# Binding an arrestin-like domain from Oppiella nova

A histidine on one of the target's strands offers a binder two kinds of chemistry at once: a flat ring to pack against and nitrogens for hydrogen bonds. It belongs to an arrestin C-terminal-like domain-containing protein from Oppiella nova, which is paired here with a 69-residue minibinder.

Target sequence: MDKIQLKDLDISLEGNKRNYMPGDTVNGTVSFTVTGGRMEVSRVRIALTCQTKTSWVENPGLRQHREGHTYSDQKTYIHFVYKIPDQLALKHLEPGKHQIPFDFKLPVEDIAPSYESDHGVIEYYVEVTIDETTVDEVQTVKTGITVQAPMRNNLHVSVDGTVEKVFTFPSVGVGSIKMYASVVKKGFASGHRIEVDSFTWNRSSLDATPRVTLYQTQVYMCGERHKAVDVALTDALVGQVIKGSAQGMESFVLTIPDGLPLSFKSSLITVKYFAHLTLDIPYAIDLHINLPIVITTKEALNNEIIIT

Starting binder: MFFGDDGKLPYILSDEQLEELKNIISPEFLEELKEEYKEENGTDDDISDDEILRVNARNLYHLLDEWDF

The predicted pose of the binder on its target:
Amino acid sequence: MDKIQLKDLDISLEGNKRNYMPGDTVNGTVSFTVTGGRMEVSRVRIALTCQTKTSWVENPGLRQHREGHTYSDQKTYIHFVYKIPDQLALKHLEPGKHQIPFDFKLPVEDIAPSYESDHGVIEYYVEVTIDETTVDEVQTVKTGITVQAPMRNNLHVSVDGTVEKVFTFPSVGVGSIKMYASVVKKGFASGHRIEVDSFTWNRSSLDATPRVTLYQTQVYMCGERHKAVDVALTDALVGQVIKGSAQGMESFVLTIPDGLPLSFKSSLITVKYFAHLTLDIPYAIDLHINLPIVITTKEALNNEIIIT
Amino acid sequence: MFFGDDGKLPYILSDEQLEELKNIISPEFLEELKEEYKEENGTDDDISDDEILRVNARNLYHLLDEWDF
């Protein structure tokens, strides 16, 4: 071949490592081959990027035949450009194989985990761009990485809640129902079990039945506009009926599904979890308690950070 | 109950939470929510700041810090 080419542009990660934690260093090498003569370039750029995108459709409530509106946003959370050493400043690429080592240190704090859903993504990747002046071409290659950024703060702190409803009945007078619920710690990993303690004081004539479900809430942003998605992660565990004028105590064991996204908050996407208790009261308004739960990693549970 | 009759989670804002939201969201966005409400419901009736925040509680509730990690 007698024409000048830059080919086999590739990014390799040291040890083929694709999973990273905050504070890790992403080490790799950009490689390519120049054939047919010397290639002139105006720029070689190697960057680590974290980019997030949100998108969803909303339909008008009363205008069922009207087209829905798409809300979308994107933001670059991280963009680090690797500074290539002067002895590797690449204005003229001689024929042959070229290798450019790089490293990027991930921040220790304030970074979001990789995430993917129907309404949003958080992606990390290394990208190389070469502007080939000789042939007036731009080549771009990127390779994705996965970042896990587990929450570590106060994972063994208990969580509780209480709710009370007072009833007024003609000719019977005043009654009440009170519920208290707790978990001994808020931090858990996927596949673990949550023990939820429930206490009900039924000072009414009504029957009441406690139940508990594990929920995930996803929140997506576009400017000030928001979309919240609530997902029941378990079937409801239904407890014993607490008859009028009775009280009851019951413990529920929720099994956390495997492979859940980590709990996190970021500017465009937030993922939260909670145990939701409902006290079902037939023909009356139900009572509710949310107990916040943090989905983290087993490693983070063993290396908790206590904040006073 | 905001969503209670279909089994969905209820989102009820206290007066304190309403005031916190007013400090977080812009007046321009608040008016945008009101105009969308009127269009979606086929009404020209004015709606108060407090009521429009309550109608949008499901989305707005998550701007509050009370679900601390």

The structures are computed rather than measured, so read every effect on binding as a prediction.

The histidine is target H226. At the start, binder L63 on helix 3 rests against it, while helix 2 meets target E224 and R225. The binder's N-terminal loop lies by target Y215 and D230, and its C-terminal tail by target K272. Swaps always refer to the binder, and residues numbered above 69 always belong to the target. Each design is compared with the reference, the best design so far.

## Helix 3 and the strand around H226

Here G4D with L60Y is examined. Predicted binding to the target is greatly enhanced by the pair. L60 only grazes H226, whereas Y60 packs against it and hydrogen-bonds to the backbone of E224 and H226. Nearby, binder N59 gains packing on K227, and binder H62 a hydrogen bond to H226. Position 4 has no steady contact before or after, so tyrosine, with its ring and hydroxyl, is the likelier cause, though it is not tested alone. Both swaps enter the reference.

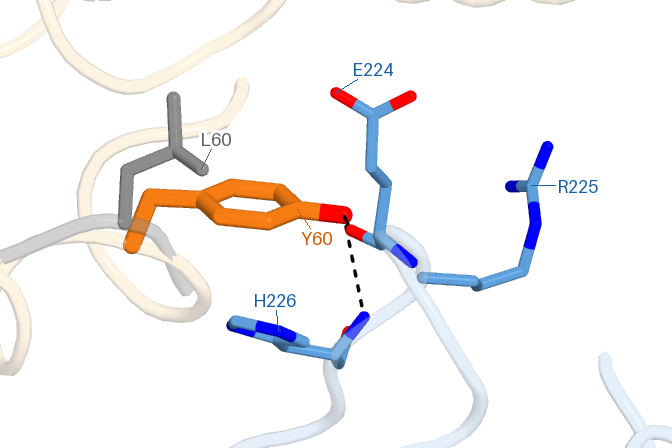
L60Y beside target E224, R225 and H226, with the old side chain gray, the new one orange and target residues blue. In every panel, a dashed line is a polar contact in that particular model; the text follows the consensus of the predictions, so the two can differ.

Binding after K8E and Y60R is predicted to be much weaker. The design cannot be placed on the target with confidence, so its contacts are unknown. In the reference, K8 only brushes Y215, while Y60 is well engaged. Arginine lacks tyrosine's ring and brings positive charge near R225, either of which could contribute.

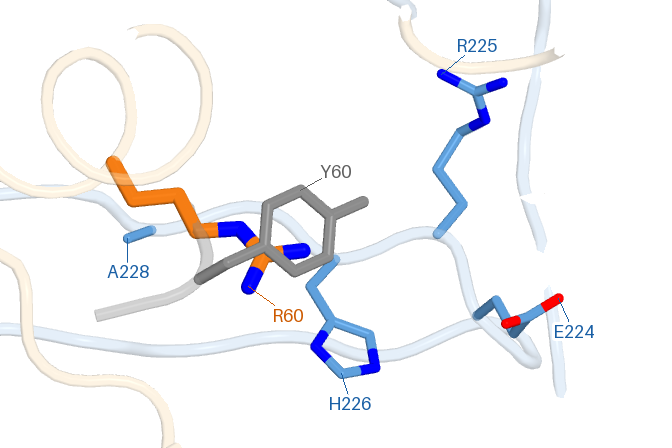
Y60R laid onto the reference pose, with target E224, R225, H226 and A228.

For predicted binding, R58N with F69I is very harmful. N58 has no steady contact to replace the salt bridge from R58 to D230. F69 nestles among M151, S263, F264, K265 and K272, but I69 packs on P292 instead. The binder shifts, and its L9 loses packing on Y215, D230 and F274. Branched isoleucine may fit poorly where a flat ring sits, although the two swaps cannot be separated.

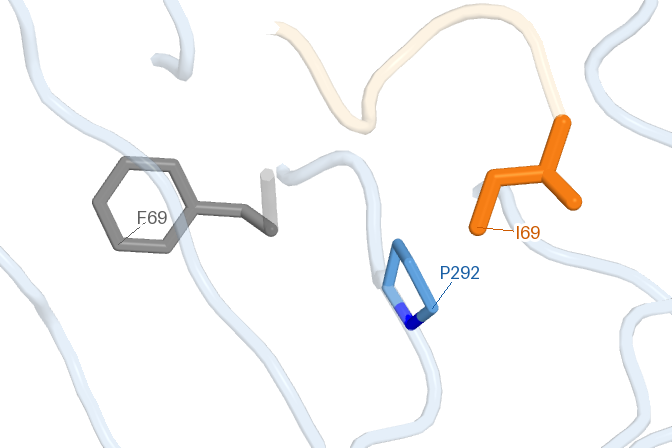
F69I near target P292, with the old binder laid onto the new pose.

The outcome of F3A and N59E is a large predicted loss of binding. Position 3 merely trades a glancing contact with R211 for one with Y215. N59 packs on H226 and K227 and hydrogen-bonds to the backbone of A228, while E59 makes only a backbone hydrogen bond to H226. The pose shifts, and binder Y60 and H62 lose their hydrogen bonds to H226. Asparagine's amide can donate a hydrogen bond and a carboxylate cannot, which may explain the disruption.

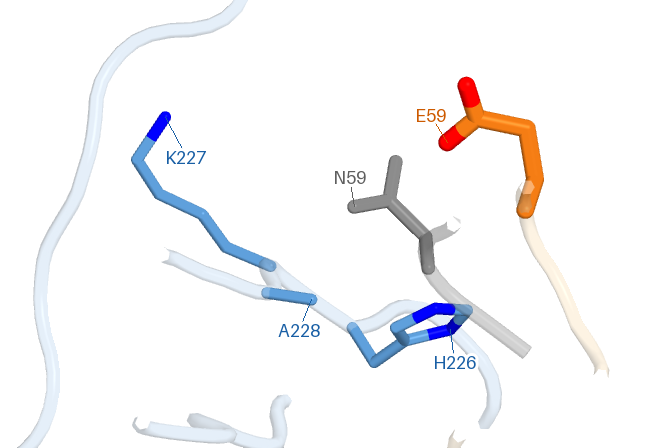
N59E beside target H226, K227 and A228.

## The C-terminal tail and K272

Here F3Q with W67Y is examined. Predicted binding is essentially unaffected. Q3 loses the light touch of F3 on R211. W67 packs across T217, V219, T270 and K272, whereas Y67 packs on and hydrogen-bonds to N290, keeping the backbone hydrogen bond to K272. Binder Y61 gains hydrogen bonds to T217 and D230 as the R58 salt bridge disappears. Gains may offset losses, and the reference stays.

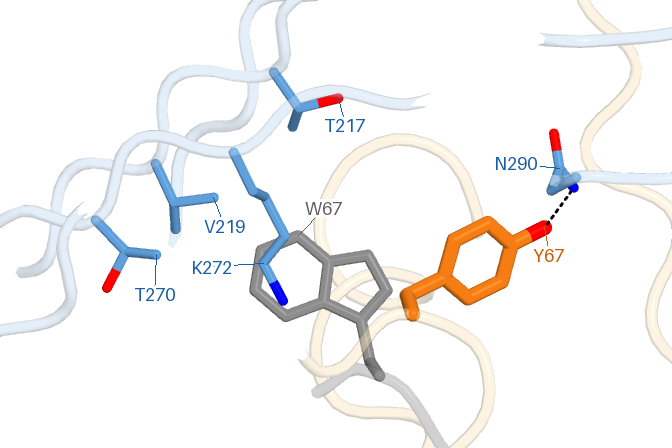
W67Y with target T217, V219, T270, K272 and N290.

Binding after K8M and W67Q is predicted to be about the same. M8 has no steady contact, and Q67 gives up the tryptophan's contacts for a faint one with P292. Binder H62 now packs on T217 and hydrogen-bonds to K272 rather than H226, perhaps compensating. A residue with a broad footprint can apparently be replaceable. The reference is unchanged.

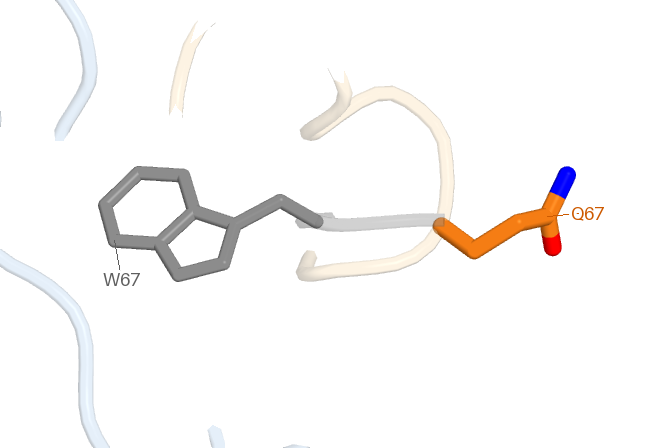
W67Q, with the old binder laid onto the new pose and no target residue close enough to draw.

For predicted binding, R58N with F69Y is strongly detrimental. N58 again lacks a steady contact. Y69 makes a backbone hydrogen bond to K186 but retains none of the phenylalanine's packing. The pose shifts, and binder Y11 lets go of D230. The pocket may have no room for an added hydroxyl, but R58N accompanies both F69I and F69Y and could account for both losses.

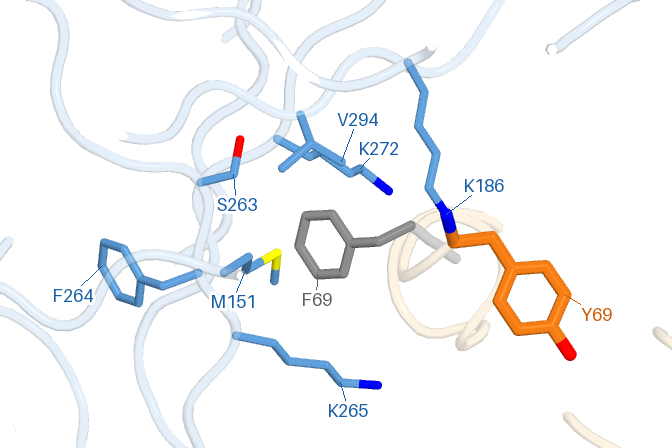
F69Y with target residues including M151, K186, F264, K265 and K272.

The outcome of R58K and D68Q is a predicted gain in binding. K58 packs on A228 instead of forming arginine's salt bridge to D230. Q68 keeps the backbone hydrogen bond that D68 makes to K272 and adds a hydrogen bond to K265, plausibly because its longer side chain reaches farther. That particular salt bridge thus seems dispensable. Both swaps join G4D and L60Y in the reference.

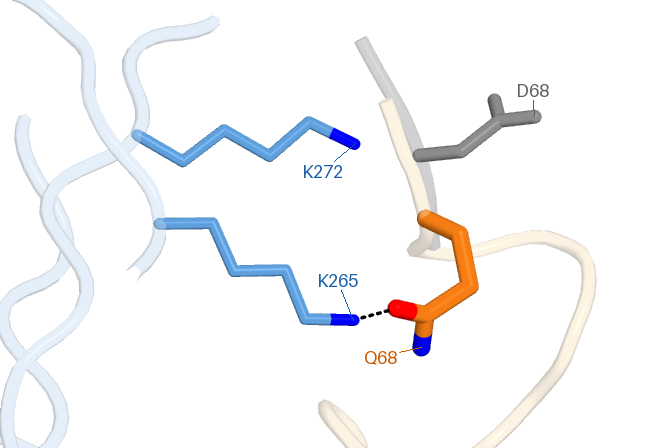
D68Q beside target K265 and K272.

## The N-terminal loop and helix 3 around D230

Here L33F with K58D is examined. Predicted binding is sharply diminished, and no reliable pose emerges. In the reference, L33 only skims R225 and K58 lies on A228. Aspartate at 58 would put negative charge near D230, so repulsion is a reasonable guess, though the bulkier F33 may also interfere.

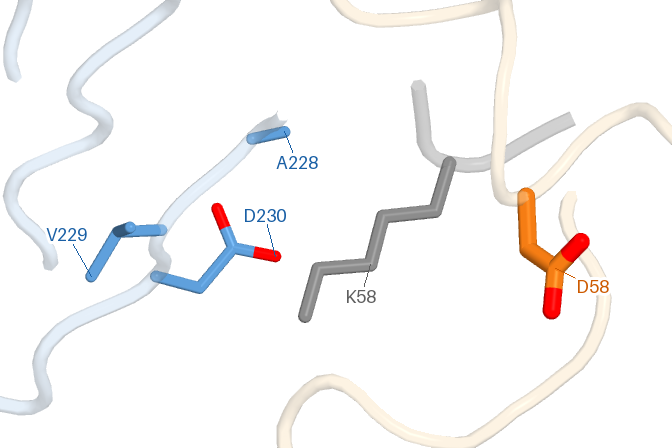
K58D beside target A228, V229 and D230.

Binding after L9A and N59D is predicted to be far weaker. L9 packs among Y215, D230, F274 and H276, while the small A9 contacts only H288. D59, like E59 earlier, is left with a backbone hydrogen bond to H226. As the pose shifts, binder P10 leaves H276 and H288, and binder Y11 loses its hydrogen bond to D230. Either lost hydrophobic bulk or the lost amide could be responsible.

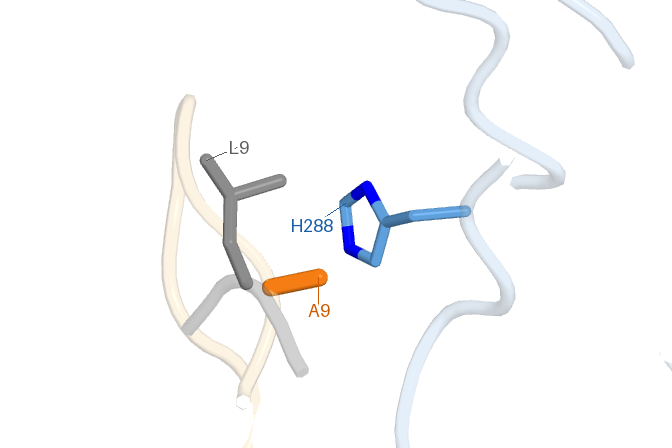
L9A near target H288, with the old binder laid onto the new pose.

For predicted binding, L9N with Q68H is very damaging. The binder adopts a different pose, in which neither new residue has a steady contact. Asparagine is close to leucine in size but polar, so it probably suits the largely aromatic patch poorly. H68 also lacks the hydrogen bonds of Q68 to K265 and K272, so both ends of the binder are affected.

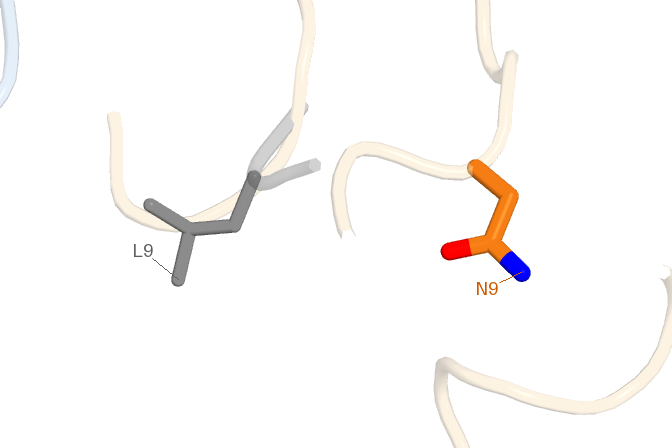
L9N, with the old binder laid onto the new pose and no target residue close enough to draw.

The outcome of N41F and Y60Q is a steep predicted drop in binding. Position 41 only grazes target L62 with either side chain. Q60 hardly reaches H226 and makes neither of tyrosine's hydrogen bonds to the target backbone. The pose shifts, and binder N59 loses its packing on K227. With leucine and arginine also present in poorer designs, the inference is that position 60 benefits from ring and hydroxyl together.

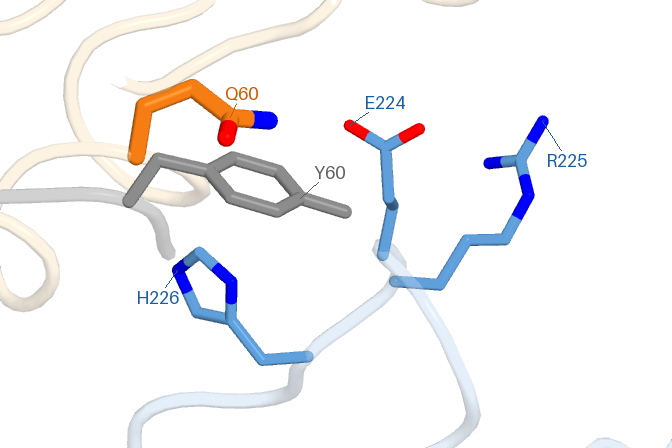
Y60Q beside target E224, R225 and H226.

Here K58E with L63M is examined. Predicted binding is diminished by the pair. M63 packs on H226 as leucine does, but E58 keeps only a faint contact with A228. Elsewhere, binder Y60 loses its hydrogen bond to E224 and binder H62 its packing on M221. A second acid at 58 in a poorer design fits repulsion from D230, without excluding a cost from methionine.

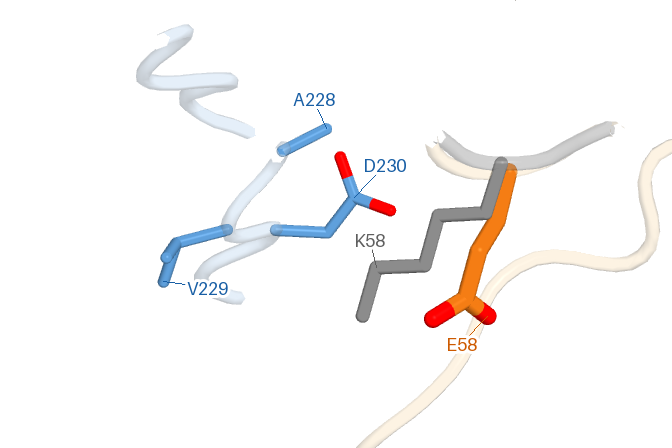
K58E beside target A228, V229 and D230.

## The E224 contact and its partners across the interface

Binding after S26A and F69A is predicted to be much weaker, and the design has no dependable placement. Alanine removes both the S26 hydroxyl that hydrogen-bonds to E224 and the F69 ring that sits against M151 and F264. Position 69 is now implicated without R58N, though the serine may share the blame.

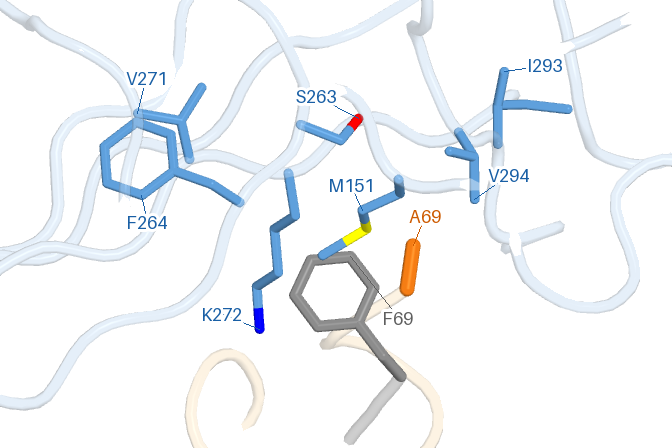
F69A with target residues including M151, S263, F264 and K272.

For predicted binding, S26R with K58R is inconsequential. R26 replaces serine's hydrogen bonds to E224 with packing and a salt bridge, and R58 trades packing on A228 for its original salt bridge to D230. Both positions seem to accept more than one way of engaging an acidic neighbor. This hints that D68Q drives the earlier gain, but S26R could be masking an effect at 58. The reference stays.

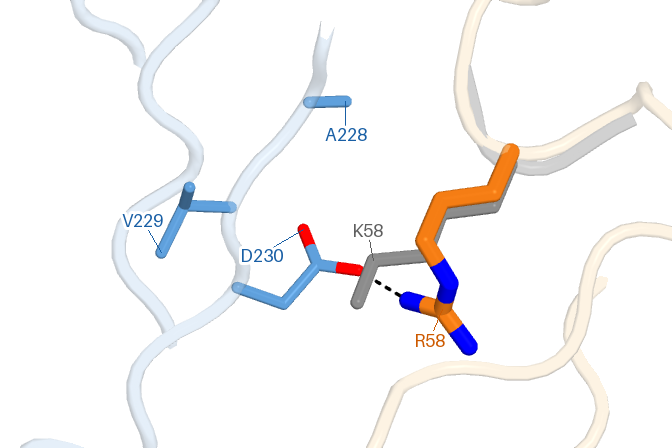
K58R beside target A228, V229 and D230.

## What the predictions favor

The best design carries G4D, L60Y, R58K and D68Q. It has a confidently modeled interface and is predicted to bind far better than the starting binder.

Final binder: MFFDDDGKLPYILSDEQLEELKNIISPEFLEELKEEYKEENGTDDDISDDEILRVNAKNYYHLLDEWQF

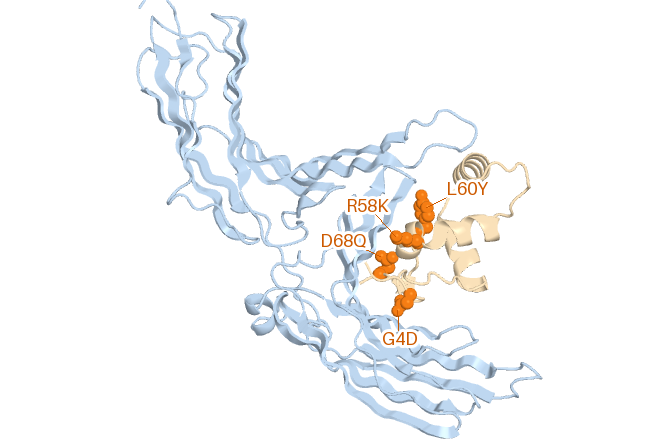
The final complex, with the target pale blue, the binder pale orange and side chains that differ from the start as orange spheres.

Because all swaps come in pairs, each preference is an inference. At the center, the predictions favor tyrosine at binder position 60 and asparagine at 59, which pack around target H226 and hydrogen-bond to the neighboring backbone, with H62 and L63 alongside. At the ends, they favor hydrophobic leucine at 9 against Y215, F274 and H276, phenylalanine at 69 against M151 and F264, and glutamine at 68 reaching K265.

Position 58 does best with lysine or arginine near D230, and position 26 accepts serine or arginine opposite E224. Binder positions 3, 8 and 67 appear more forgiving. The predictions argue against acids at 58 or 59, asparagine at 58, small or polar residues at 9, and replacing the aromatic side chain at either 60 or 69.